User: Which surface does this two-helix minibinder cover on its target, a YlbF family regulator from a Syntrophomonadaceae bacterium?

Target: MPLHEKYSSQMEAADQSIRDAIRAAQKAYVALEKAKASQIAYEIQHAEMEYQKAMKQLQAAQQHLPYVSAVQQMHFTQAQQMLQENAPQLQ

Starting binder: MSKETIRRLMEFLLRKIDEVEEEYLALRAMARTADPETARTLRRLADQAKSRLDFYWEIFFDLVDELKR

The predicted pose of the binder on its target:
């Protein structure tokens, strides 16, 4: 197997980790927006769970960022900023 | 565009993104076991699916900016 194909397979895994983190962030954002609109307790709890899951996935995926495309780096940064600006209040 | 309409579009985009991600992964999996000619076609189709993911993500983040107003 050529070395560049092995390297490409590792880049594919990095790209998938970044894609998964972005999707988790998007789902958390929608859950947070729904909870803000509804103010229903179980929706708030669900949104907080989705937020924590997404933050963990973004943190874990961060190490892969240098190995993915500029477009993926931009979308990952947008996902991080989106969640940072919409973090649930601790109080 | 109303905030409710924007949220509904975001939910629609999440479903489309999930669908296209599954399509991408399936095409990549099929390419791993196919003959070389078929594998090249499947990888090309997977690349096209990934381009659609990028497009949907761009729209999603544009809608996030719209909700900020």
């Amino acid at each position: 197997m050529p070395l560049h194909e092995k390297y490409s397979s590792q880049m594919e895994a990095a790209d998938q980790s970044i894609r998964d983190a972005i999707r988790a962030a998007q789902k958390a954002y929608v859950a947070l927006e729904k909870a803000k609109a509804s103010q229903i307790a179980y929706e708030i709890q669900h949104a907080e769970m989705e937020y924590q899951k997404a933050m963990k996935q973004l943190q874990a995926a961060q190490q892969h960022l240098p190995y993915v495309s500029a477009v993926q780096q931009m979308h990952f940064t947008q996902a991080q900023q989106m969640l940072q600006e919409n973090a649930p209040q601790l109080q | 565009m109303s905030k409710e309409t924007i949220r509904r579009l975001m939910e629609f985009l999440l479903r489309k993104i999930d669908e296209v991600e599954e399509e991408y992964l399936a095409l990549r999996a099929m390419a791993r076991t196919a003959d070389p000619e078929t594998a090249r076609t499947l990888r090309r189709l997977a690349d096209q699916a990934k381009s659609r993911l990028d497009f949907y993500w761009e729209i999603f983040f544009d809608l996030v900016d719209e909700l900020k107003r």

Advisor: It covers a helical face running from target D15 to E33, along with neighboring residues from Q72 to E85. Charged side chains such as R19, R23 and K27 lie beside nonpolar ones such as I22, V30 and M82. All structures and outcomes here are computed, with nothing measured.

User: What does the binder mutation E21N do?

Advisor: E21 lies against target R19 and R23, forming a salt bridge with R19 despite nearby D20. In silico, the mutant underperforms the starting design by a wide margin. N21 hydrogen-bonds to R23, and binder D54 picks up R19, but this apparently cannot replace a negative charge between the arginines.

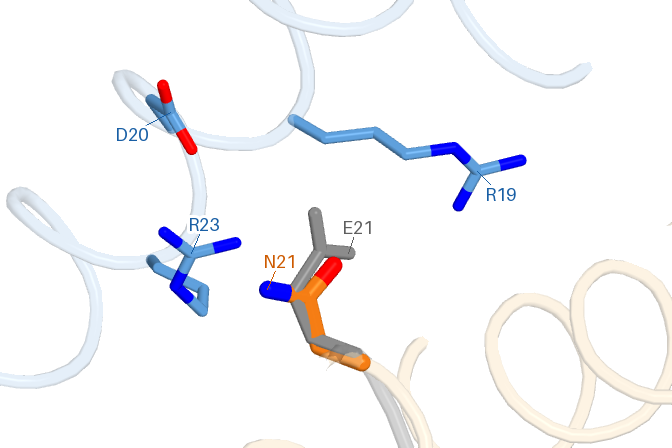
E21N near target R19, D20 and R23, with the old side chain gray, the new one orange and target residues blue. Throughout, dashed lines are the polar contacts of just the one model drawn; a bond that most other predictions lack is treated as absent in the text.

User: How about L14S with F60V?

Advisor: L14 touches target Q26, K27 and V30, while F60 touches Q26 and V30. The pair performs about as well as the start. S14 hydrogen-bonds to K27 and V60 keeps Q26, which may offset the lost nonpolar contact.

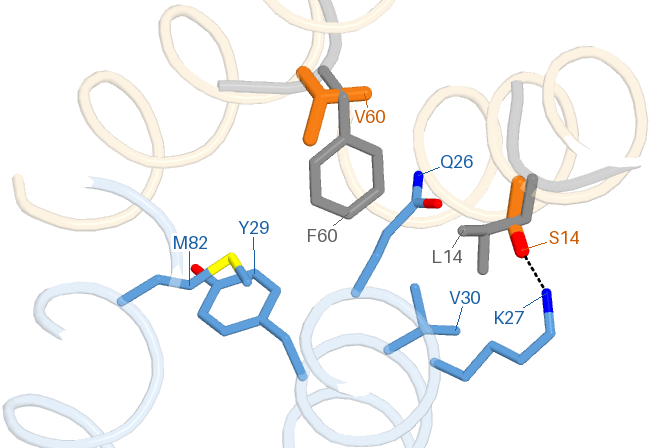
L14S and F60V with target Q26, K27, Y29, V30 and M82.

User: What happens with K50A?

Advisor: K50 forms a salt bridge with target D15, close to the like-charged R19. This mutant underperforms the start in silico. A50 only grazes R19, and binder E21 loses its bridge to that arginine. Binder Y24 and R28 reach D15 instead, seemingly without making up the loss.

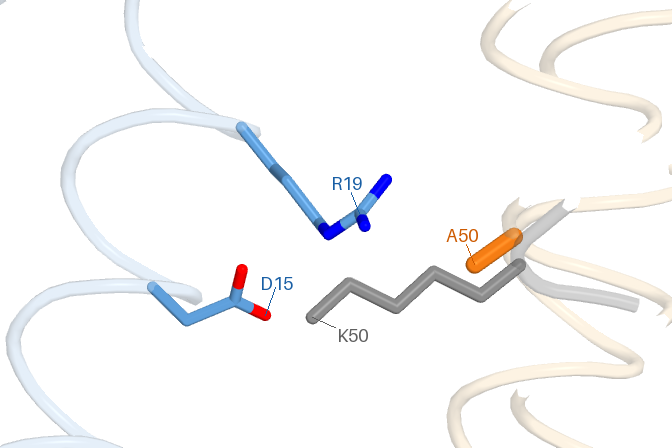
K50A beside target D15 and R19.

User: And D18T with K50M?

Advisor: D18 pairs with target R23 and K27, and K50 with D15. The starting design outperforms this mutant in silico. T18 hardly reaches R23, and M50 rests on R19. Losing the original salt bridges probably outweighs a new one from binder E21 to R23, though either mutation could be responsible.

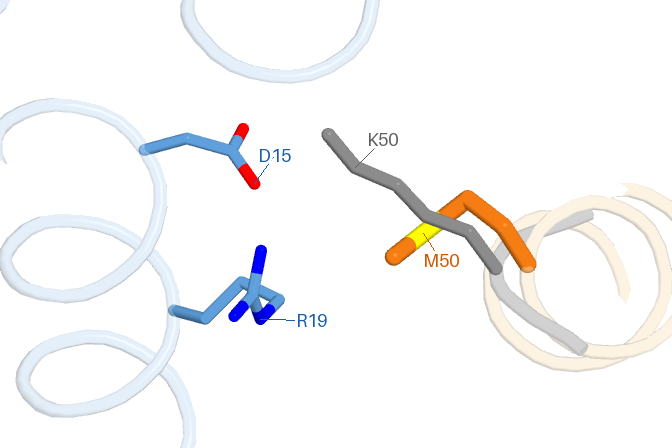
K50M beside target D15 and R19.

User: What about reversing a charge with D54K?

Advisor: D54 only brushes target V71, Q72 and H75. The predicted result is essentially unchanged, so the start remains the best design so far. K54 skims V71 and H75, suggesting that charge matters little at such a loose contact.

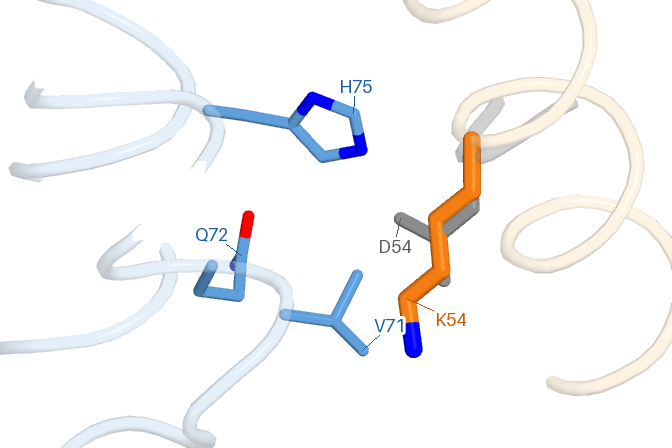
D54K near target V71, Q72 and H75.

User: And the reversals D18R and E21K together?

Advisor: D18 bridges to target R23 and K27, and E21 to R19. The mutant severely underperforms the start in silico. Its placement on the target is too uncertain to assign contacts. Repulsion between the new positive charges and that basic patch is the likely cause.

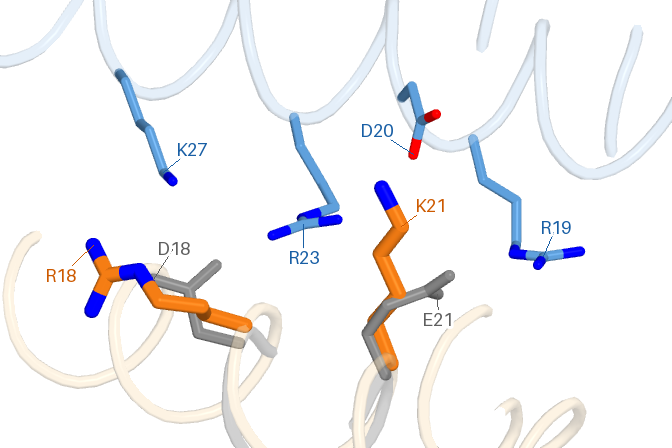
D18R and E21K, overlaid on the earlier design's pose, with target R19, D20, R23 and K27.

User: What comes of M30L with W57S?

Advisor: Binder M30 has no consistent target contact, whereas W57 touches target R19, I22, Q72 and H75 and hydrogen-bonds to Q26. This mutant outperforms the start in silico and becomes the best design so far, carrying both mutations forward. L30 also makes no lasting contact, while S57 keeps the Q26 bond and touches H75. Binder E21 and R28 gain hydrogen bonds to target Q16. Removing the bulky ring may let the helices settle better, but neither mutation is tested alone.

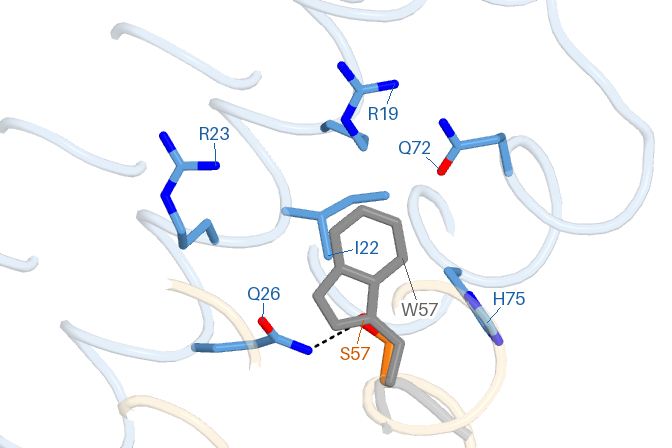
W57S among target R19, I22, R23, Q26, Q72 and H75.

User: How does E11Y fare on that design?

Advisor: E11 rests on target V30. The mutant is level with the best design so far and is not kept. Y11 touches both V30 and K34, but the extra reach brings no predicted benefit.

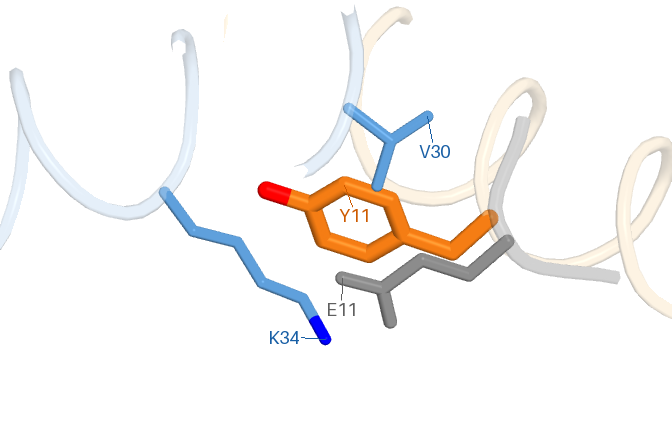
E11Y beside target V30 and K34.

User: What about L14V?

Advisor: L14 sits against target Q26, K27 and V30. Valine outperforms leucine in silico, making this mutant the best design so far. V14 keeps Q26 and K27 but gives up V30, and binder R28 loses its bond to Q16. A compact side chain may fit more easily, although the contacts alone do not explain the gain.

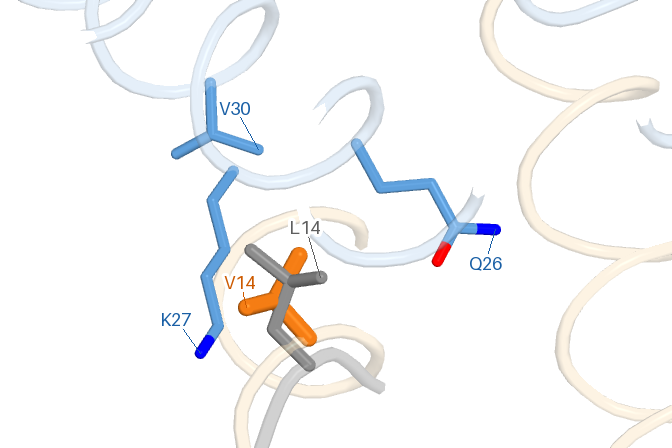
L14V against target Q26, K27 and V30.

User: And V14L combined with K50Y?

Advisor: V14 touches target Q26 and K27, and K50 pairs with D15. The result roughly matches the best design so far, so V14 and K50 stay. L14 regains V30, while Y50 hydrogen-bonds to D15 and lies against R19 and Q72. Unlike alanine or methionine, tyrosine preserves a polar link to D15, which may help offset the return to leucine.

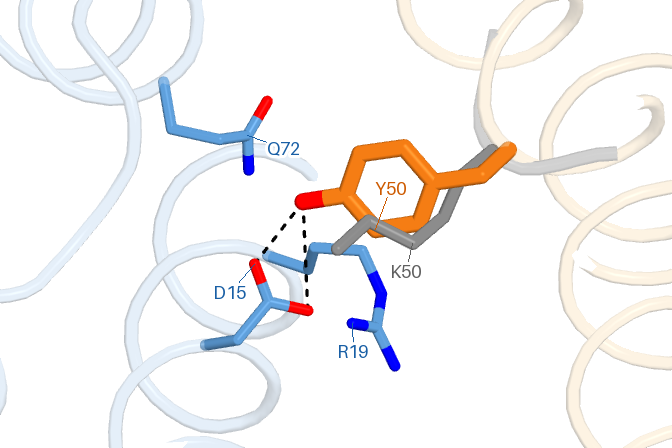
K50Y with target D15, R19 and Q72.

User: What does E11M do?

Advisor: E11 still leans on target V30. The mutant neither outperforms nor underperforms the best design so far in silico. M11 makes the same contact, so the charge seems dispensable.

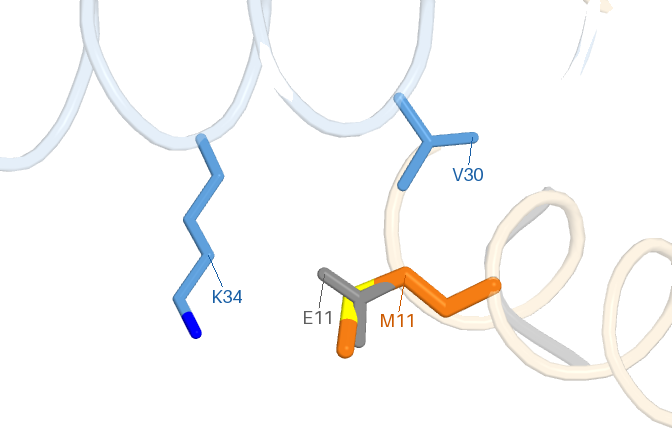
E11M near target V30 and K34.

User: How about F61A with L67F?

Advisor: F61 nestles among target I22, H75, Q78, A79 and M82, while L67 touches Y29 and E33. In silico, this pair heavily underperforms the best design so far. A61 just grazes Q78, F67 keeps only E33, and binder R7 loses a salt bridge to E33. Emptying the space around the phenylalanine at 61 is probably costly, though L67F may contribute.

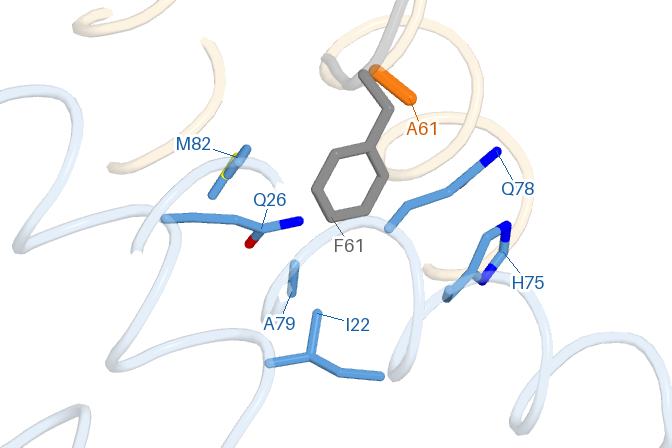
F61A with target I22, Q26, H75, Q78, A79 and M82.

User: And E11A with L53M?

Advisor: E11 contacts target V30, and L53 scarcely reaches R19. The comparison with the best design so far is a near tie, and neither mutation is kept. A11 largely withdraws from V30 while M53 settles on R19. Both contacts may be peripheral, or their effects may cancel.

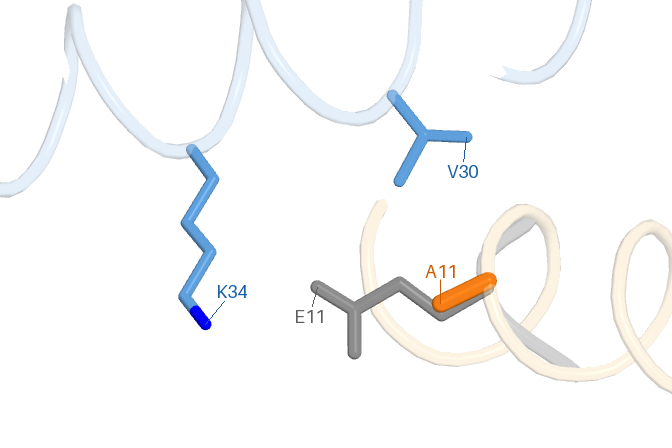
E11A near target V30 and K34.

User: What happens with Y24Q and F60N?

Advisor: Y24 lies on target R19, and F60 now spans Q26, Y29, V30 and M82. The best design so far greatly outperforms this mutant in silico. Q24 only brushes Q16, N60 keeps just Q26, and binder E21 loses its bridge to R19. Small amides probably cover these surfaces poorly. Since the earlier mutant with F60V held level, the loss cannot simply be assigned to removing that ring.

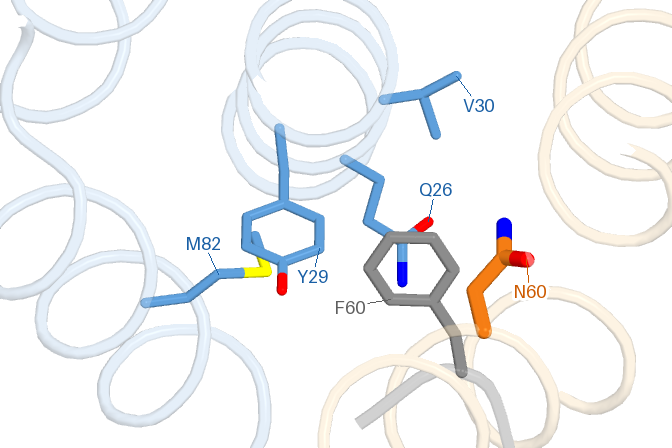
F60N with target Q26, Y29, V30 and M82.

User: What about F60L with F61I?

Advisor: F60 covers target Q26, Y29, V30 and M82, and F61 covers I22, H75, Q78, A79 and M82. The mutant underperforms the best design so far in silico. The binder shifts, leaving L60 on Q26 and I61 on H75, and its D18 and E21 lose their bridges to R23 and R19. Being nonpolar seems insufficient, so the rings' shape may help hold the pose.

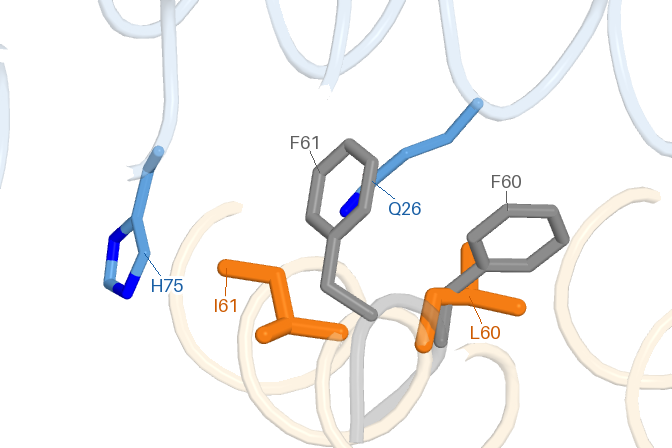
F60L and F61I near target Q26 and H75, with the old binder overlaid on the new pose.

User: And L53M with K68Q?

Advisor: L53 is at the fringe of target R19, and K68 forms a salt bridge with E85. Performance is comparable to the best design so far, which stays. M53 contacts R19, while Q68 only skims Y29, E85 and N86. The bridge at this edge appears expendable, at least alongside M53.

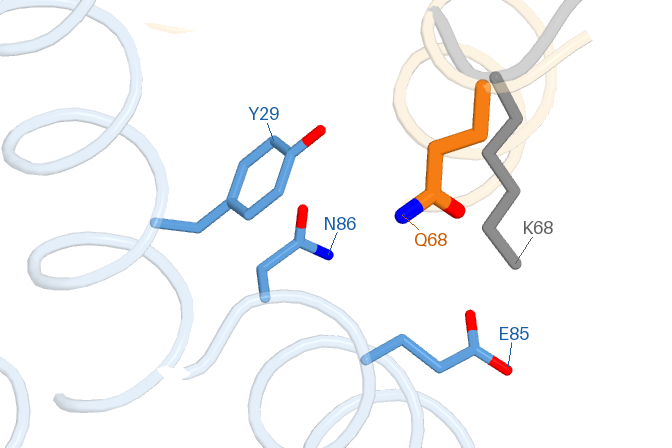
K68Q near target Y29, E85 and N86.

User: Which design is best overall?

Advisor: The one carrying L14V, M30L and W57S. It far outperforms the start in silico and has a confidently predicted interface, though real binding is unknown.

Final binder: MSKETIRRLMEFLVRKIDEVEEEYLALRALARTADPETARTLRRLADQAKSRLDFYSEIFFDLVDELKR

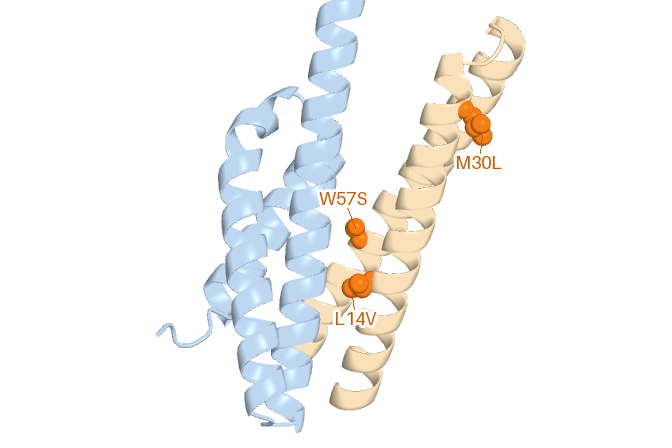
The final complex, with the target pale blue, the binder pale orange and side chains that differ from the start as orange spheres.

User: What does this target want from a binder?

Advisor: The predictions favor acidic residues at binder positions 18 and 21, facing target R19, R23 and K27, with the clearest evidence for E21. They also favor a residue at 50 that can bond to target D15, such as lysine or perhaps tyrosine. Phenylalanines at 60 and 61 cover the patch around target I22, Y29, V30 and M82, and Y24 rests on R19, though their importance is inferred from paired mutations.

Compact residues suit the positions near target Q26: valine at 14 and, in combination with L30, serine at 57. Binder positions 11, 53, 54 and 68 tolerate the changes tried. The predictions argue against placing positive charges opposite the basic patch, giving up the polar link to D15, or shrinking the aromatic side chains that cover the target, especially F61.